Researcher: The target is a redoxin domain-containing protein: MVDVGDDAPDFTAPLADGDVGSFTLSEELGDEPLVLAFYPGAFTGVCTDEMCTFRDNLDAFEDVGATVYGVSVDTPFANNEFRDQNDLDFDLVSDSDKEAVEAFDVVDDDFAGFGYAVAKRSVFVLDADGEVTYKWVTDDPGVEPDYEEVEEAAAEAAD

The starting minibinder is: SNEEEINAEIYYIVSLAKALLLKMAKDTVLEAYENGEISDEELEKAKKIFRETMAVLDELAEKYR

Co-folded model of the target and the binder:
Amino acid sequence: MVDVGDDAPDFTAPLADGDVGSFTLSEELGDEPLVLAFYPGAFTGVCTDEMCTFRDNLDAFEDVGATVYGVSVDTPFANNEFRDQNDLDFDLVSDSDKEAVEAFDVVDDDFAGFGYAVAKRSVFVLDADGEVTYKWVTDDPGVEPDYEEVEEAAAEAAD
Amino acid sequence: SNEEEINAEIYYIVSLAKALLLKMAKDTVLEAYENGEISDEELEKAKKIFRETMAVLDELAEKYR
């Protein structure tokens, strides 16, 4: 289990940045706090609302020098389409091999009894050294994070 | 080549189909069940169809990756 005060586990996954890139957490550390917003699946209603809310508030995160990444088990092609349909101006990490969700212990193995593994909706804020400074995880995929709380956590991590 | 382009298009379509199947399970089937519009038996049939369909899509995604 990954908790506040722990070093975030490293992982590598494709990056849906409008193309297909690569994301390795340890290579993204060093300068700015990171917000990792895990979501169960592209195109679902709550995930769309959540990612669009992060999009609408992206200026607040950028003002404190924090970088936002969405993370799901979707392929980078699905995540790029999701990104394009919603004009998301931040990148999505495609944890299609489930390395990140397993490492952060946010796997929902059975997704409401449908027998498919997805990410639990969660938010981790990491400081520039990769220490977890904020954690929110829900077992209910219909529950959204407290966006003001996440913004405050990002600002605190930037201090 | 044409074959490489066709394989990439198949993988792209399969990728989207998997994501949309998950969306349908969450936004349509579970919602209908929670609203009392489908029975326990109908939900279990939908889950079985979802699992069988997703298994085929996973196999295709791996083949054309």
């Amino acid at each position: 289990m990954v908790d506040v005060g722990d070093d975030a586990p490293d992982f590598t996954a494709p990056l849906a940045d409008g193309d297909v890139g690569s994301f390795t957490l340890s290579e993204e550390l060093g300068d700015e706090p990171l917000v990792l917003a895990f979501y169960p699946g592209a195109f679902t209603g709550v995930c769309t609302d959540e990612m669009c809310t992060f999009r609408d508030n992206l200026d607040a995160f950028e003002d404190v020098g924090a970088t936002v990444y969405g993370v799901s088990v979707d392929t980078p092609f699905a995540n790029n389409e999701f990104r394009d349909q919603n004009d998301l101006d931040f990148d999505l990490v495609s944890d299609s091999d489930k390395e990140a969700v397993e490492a952060f212990d946010v796997v929902d193995d059975d997704f409401a009894g449908f027998g498919y593994a997805v990410a639990k909706r969660s938010v981790f804020v990491l400081d520039a050294d990769g220490e977890v400074t904020y954690k929110w995880v829900t077992d209910d995929p219909g529950v959204e994070p407290d966006y003001e709380e996440v913004e405050e956590a990002a600002a605190e991590a930037a201090d | 080549s044409n074959e490489e382009e066709i394989n990439a298009e198949i993988y792209y379509i399969v990728s989207l189909a998997k994501a949309l199947l998950l969306k349908m399970a969450k936004d349509t089937v579970l919602e209908a069940y929670e609203n009392g519009e489908i029975s326990d038996e109908e939900l279990e049939k939908a889950k079985k169809i979802f699992r069988e369909t997703m298994a085929v899509l996973d196999e295709l995604a791996e083949k054309y990756r």

Where do they meet?

Modeller: Mostly along target loops. Binder helix 1 runs across target F77, T75, F43, T44 and F111, while helix 2 meets target G113, F114 and Y116. These binders are neither made nor tested; all structures and outcomes are computed.

Researcher: Should I prioritize S15T with L20P?

Modeller: No, predicted binding falls sharply. Binder S15 originally hydrogen-bonds to target T75, and L20 rests against target F43. The variant cannot be placed reliably. Proline probably disrupts helix 1, though the trial doesn't separate the replacements.

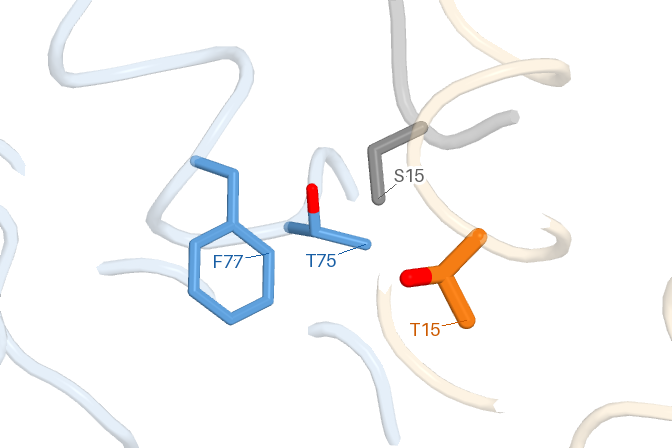
Binder S15T is shown with the old side chain gray, the new one orange, and target T75 and F77 blue. Throughout, dashed lines are the polar contacts of just the one model drawn; only those that persist from model to model count as bonds in the text.

Researcher: Is L22M with D58E harmful or helpful?

Modeller: Neither, by prediction. Methionine keeps leucine's contact with target F111 and trades target V118 for Y116. The longer glutamate hydrogen-bonds to that tyrosine, which aspartate only grazes, without evident benefit.

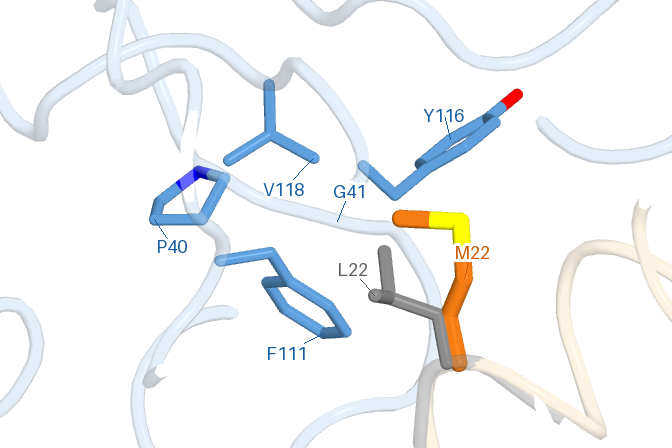
Binder L22M is shown with target P40, G41, F111, Y116 and V118.

Researcher: Does L16K with D27E reduce the binder's hold?

Modeller: Yes, the modelled hold is reduced. Binder L16 nestles against target F43, A78 and E81, whereas lysine only brushes E81. Binder E27 preserves the contacts with target T44 and G45, so lost hydrophobic packing at 16 seems the likelier cause.

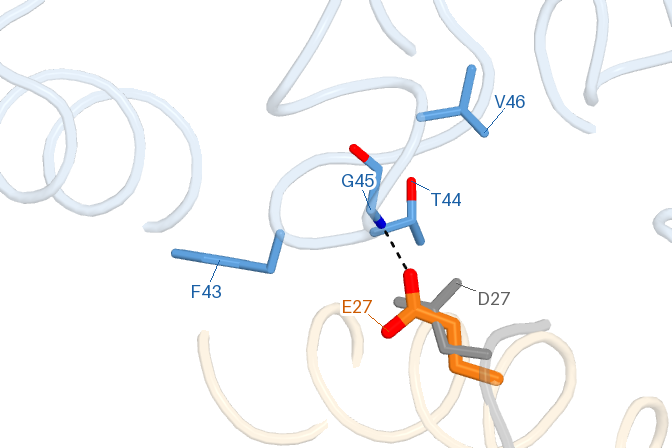
Binder D27E is shown with target F43, T44, G45 and V46.

Researcher: Can A8E, K26G and T28I together be regarded as beneficial?

Modeller: No, they are predicted to be inconsequential. Glycine gives up most of lysine's contact with target F111 and P141, suggesting that lysine contributes little. Binder positions 8 and 28 make no lasting contact before or after.

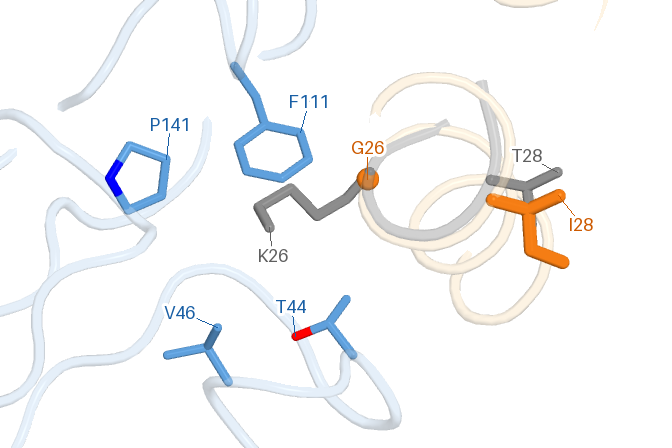
Binder K26G and T28I are shown with target T44, V46, F111 and P141.

Researcher: Should I prioritize A19M with F50L?

Modeller: No, predicted binding falls. Binder A19 sits against target F43, and binder F50 against target F114 and Y116. Methionine may crowd a space suited to alanine, but the variant's placement is uncertain and either replacement could be responsible.

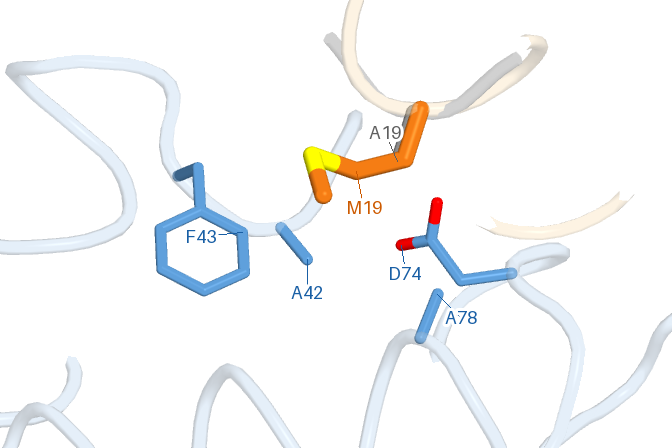
Binder A19M is shown with target A42, F43, D74 and A78.

Researcher: Are Y11L, L20Q and F50Q together harmful or helpful?

Modeller: Apparently neither, as modelled. Binder position 11 loses target F77, and position 20 nearly loses target F43. Binder Q50 still meets target F114 and now hydrogen-bonds to Y116, so an aromatic ring seems optional at 50.

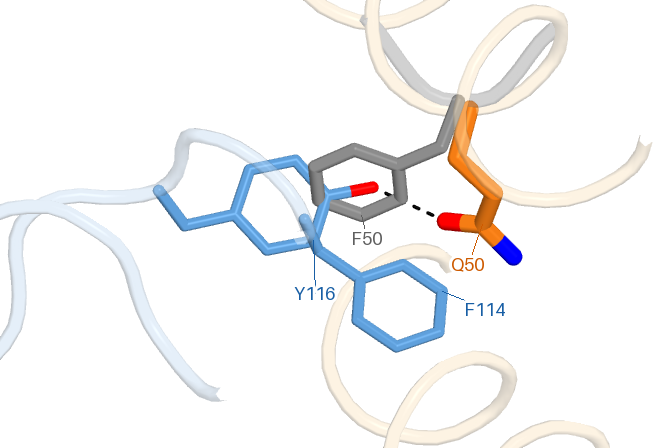
Binder F50Q is shown with target F114 and Y116.

Researcher: Do L22V, L30Q and R51N loosen the hold?

Modeller: Yes, the predicted hold weakens. The original leucines cover target F111, V118, A112 and F114, and the arginine hydrogen-bonds to target G113's backbone. Shorter or more polar side chains may cover this patch poorly, but no dependable structure confirms that.

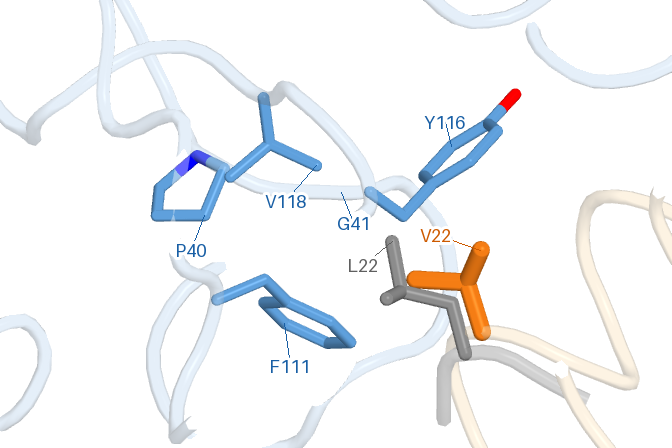
Binder L22V is shown with target P40, G41, F111, Y116 and V118.

Researcher: Is L30F with M54T beneficial for engagement?

Modeller: No, it is predicted to be detrimental. Binder L30 normally touches target A112 and F114, and M54 touches target Y116. Phenylalanine might be too bulky or threonine too short; the new contacts are unresolved.

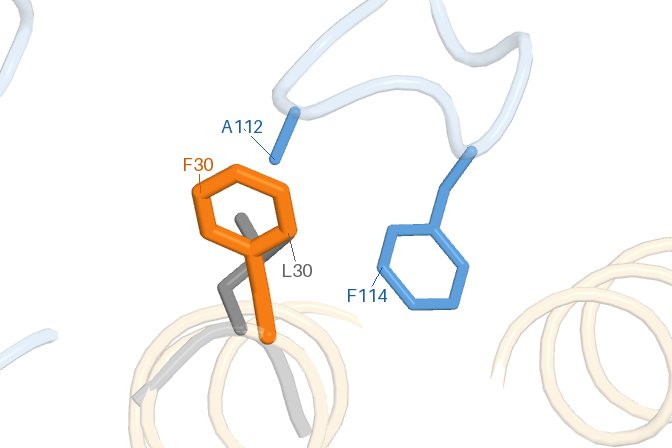
Binder L30F is shown with target A112 and F114.

Researcher: Does K18A with K26Y deserve priority?

Modeller: No, computed binding drops steeply. Binder K18 only skims target Y116, while K26 lies against target F111 and P141. With no trustworthy placement for the variant, the contacts don't explain so large a loss.

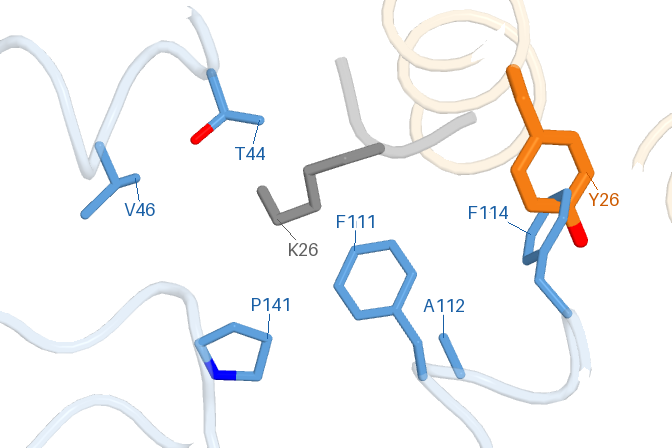
Binder K26Y, laid onto the earlier design's pose, is shown with target T44, V46, F111, A112, F114 and P141.

Researcher: Is Y11W with K47S harmful or helpful?

Modeller: Very harmful, by prediction. Binder Y11 originally meets target F77, and binder K47 lies along target G113 and F114. Tryptophan's bulk or serine's short reach could matter, but the new arrangement is unclear.

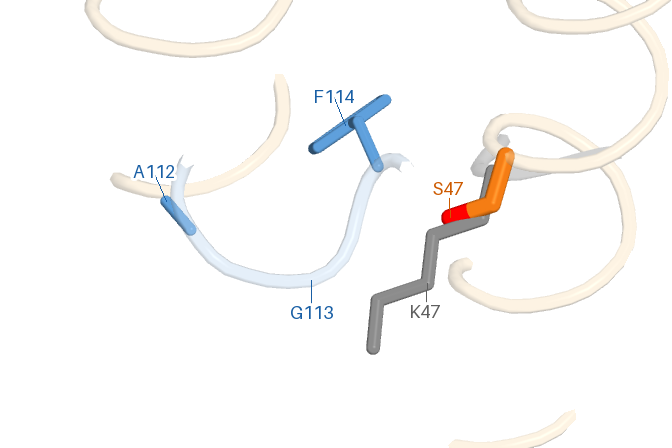
Binder K47S is shown with target A112, G113 and F114.

Researcher: Do Y12R, K23I and K47F reduce the hold?

Modeller: Yes, the modelled hold is greatly reduced, and no reliable arrangement emerges. Isoleucine cannot reproduce binder K23's hydrogen bond to target F43's backbone. Disturbing Y12's contacts with target F77 and E81, or binder K47's with target G113 and F114, may also contribute.

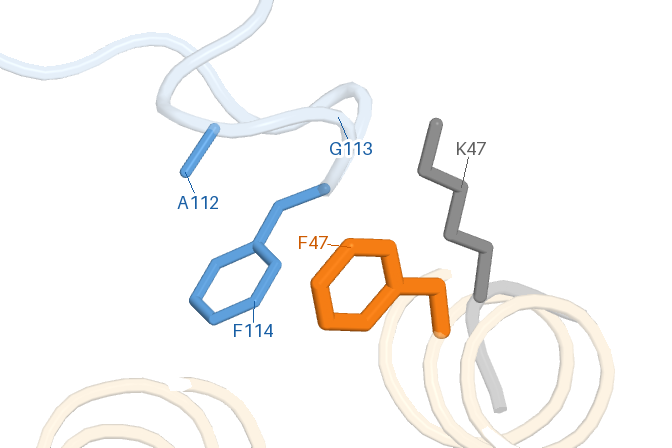
Binder K47F is shown with target A112, G113 and F114.

Researcher: Can Y12L with K23E be regarded as beneficial?

Modeller: No, the computed effect is detrimental. Leucine keeps target F77 but loses the hydrogen bond to E81. Glutamate stays against target F43, losing its backbone hydrogen bond and the T44 contact. That backbone plausibly needs a donor such as lysine.

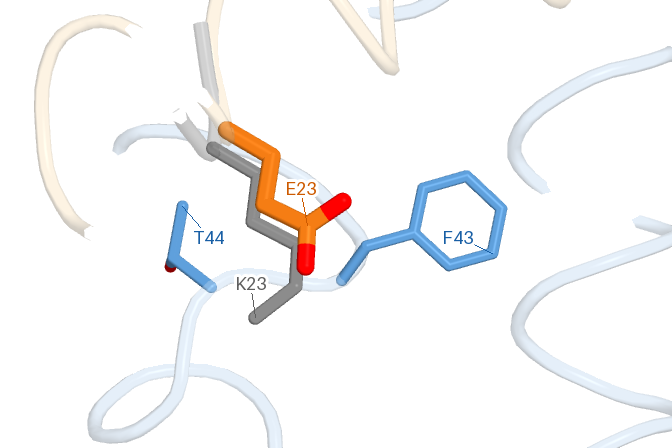
Binder K23E is shown with target F43 and T44.

Researcher: Should I prioritize Y12K with L22K?

Modeller: Yes, predicted binding rises sharply, and this displaces the starting design as the running best. Binder K22 keeps target F111, exchanges V118 for Y116, and adds a salt bridge to target D74. Its hydrocarbon stem suits the rings while its charged tip reaches the acid.

Binder K12 keeps target F77 but loses E81. Binder K47 and D58 gain hydrogen bonds to target G113 and Y116, respectively. These shifts also occur in the previous trial, so the salt bridge is the likelier explanation, though neither replacement is isolated.

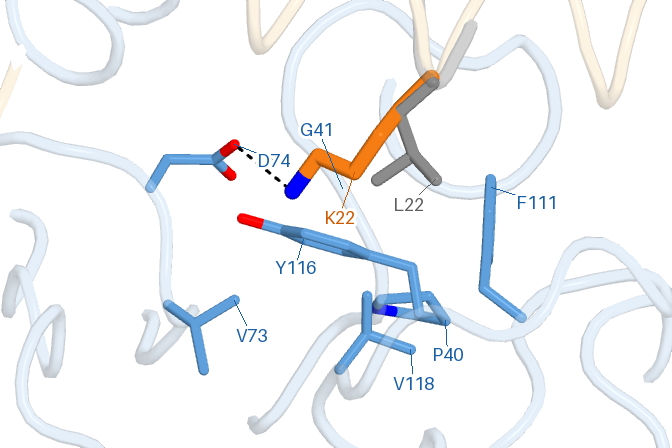
Binder L22K is shown with target residues including D74, F111, Y116 and V118.

Researcher: On that background, is A8E with D40E harmful or helpful?

Modeller: Neither, as computed. Binder position 8 goes from no steady contact to grazing target F77, and binder position 40 remains unengaged. The running best stays.

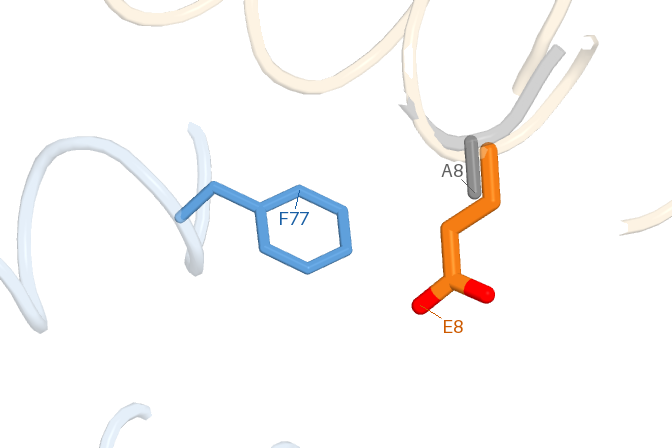
Binder A8E is shown with target F77.

Researcher: Does K23I with R51I weaken the hold?

Modeller: Yes, the predicted hold is much weaker. Binder I23 still touches target F43 but loses the backbone hydrogen bond and T44, again suggesting that a donor matters. Binder position 51 moves from target F114 to G115 and Y116. Binder L20 and D27 also lose packing against target F43 and T44.

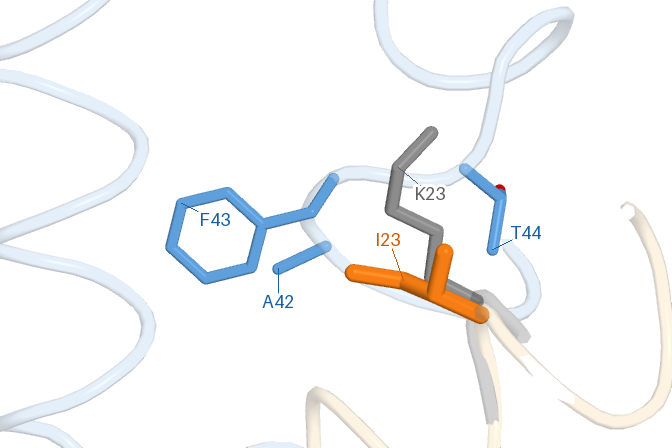
Binder K23I is shown with target A42, F43 and T44.

Researcher: Are A8E, K26Y and E31K together beneficial for engagement?

Modeller: Yes, they are predicted to be beneficial, and all enter the running best. Binder K26 touches only target F111 on this background; tyrosine's broad ring adds target A112 and P141, with a hydrogen bond to G142's backbone. Binder positions 8 and 31 make no steady contact, so tyrosine probably drives the gain. Its earlier loss alongside K18A may reflect that partner or the different background.

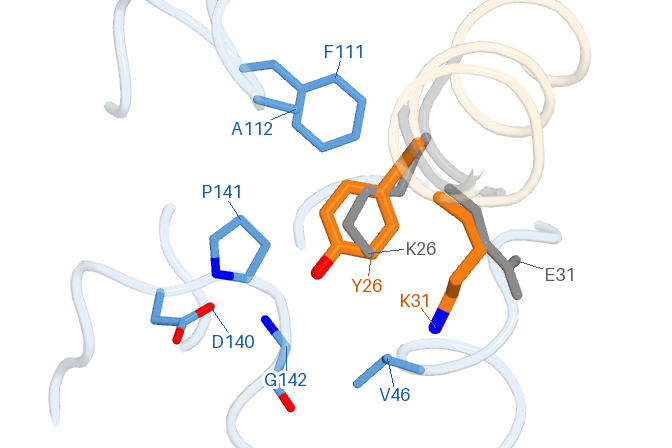
Binder K26Y and E31K are shown with target V46, F111, A112, D140, P141 and G142.

Researcher: Should I prioritize Y26H with D27Q?

Modeller: No, expected binding falls sharply. The smaller histidine retains only target F111. Glutamine loses aspartate's hydrogen bond to target G45's backbone and merely brushes F43 and T44. Both neighbouring anchors loosen, so the blame cannot be divided.

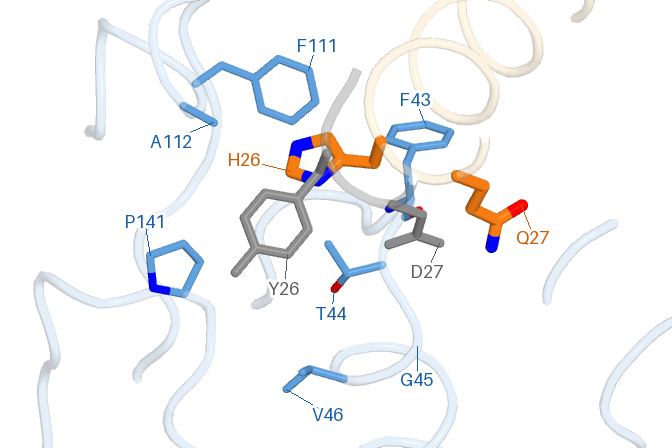
Binder Y26H and D27Q are shown with target F43, T44, G45, V46, F111, A112 and P141.

Researcher: Is D27R with L43V harmful or helpful?

Modeller: Very harmful in the predictions, with no credible placement. Binder L43 hardly reaches target F114, whereas D27 engages target T44 and G45. Long, positive arginine probably cannot replace aspartate as a hydrogen-bond acceptor, although valine may contribute to the loss.

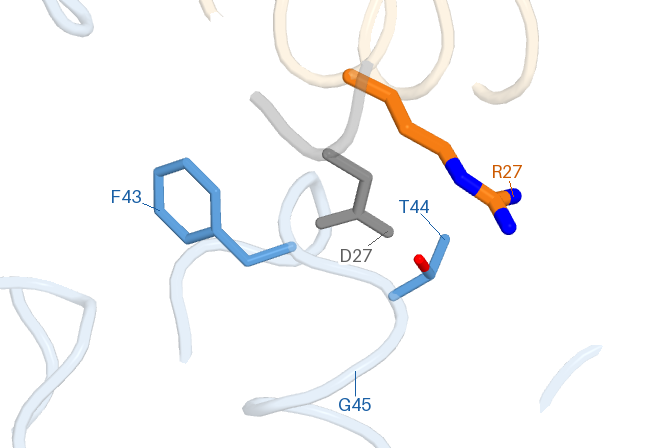
Binder D27R is shown with target F43, T44 and G45.

Researcher: Which design is best overall?

Modeller: The one carrying A8E, Y12K, L22K, K26Y and E31K. It is predicted to bind far better than the start, with a confidently modelled interface: SNEEEINEEIYKIVSLAKALLKKMAYDTVLKAYENGEISDEELEKAKKIFRETMAVLDELAEKYR

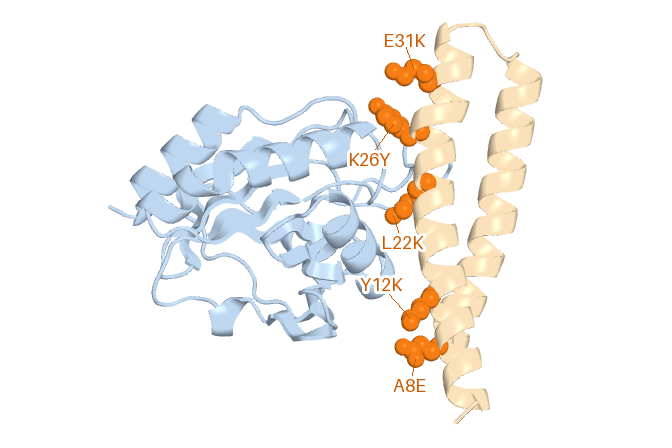
The final complex shows the target pale blue, the binder pale orange, and side chains differing from the start as orange spheres.

Researcher: What does this target want from a binder?

Modeller: The predictions favor covering its aromatic residues while making well-placed polar contacts. On binder helix 1, that means lysine at 22 for target D74, a donor such as lysine at 23 for target F43's backbone, and an acid at 27 for target G45's backbone. In this setting, they also favor tyrosine at 26 to span target F111, P141 and G142. Hydrophobic L16 and small A19 cover target F43, while S15 hydrogen-bonds to target T75.

On binder helix 2, K47, F50, R51, M54 and D58 line the target loop from G113 to Y116, with glutamine apparently tolerated at 50.

The predictions argue against proline within helix 1, lysine at 16, bulk at 19, losing the donor at 23 and losing the acid at 27. Each preference is an inference from replacements made in combination.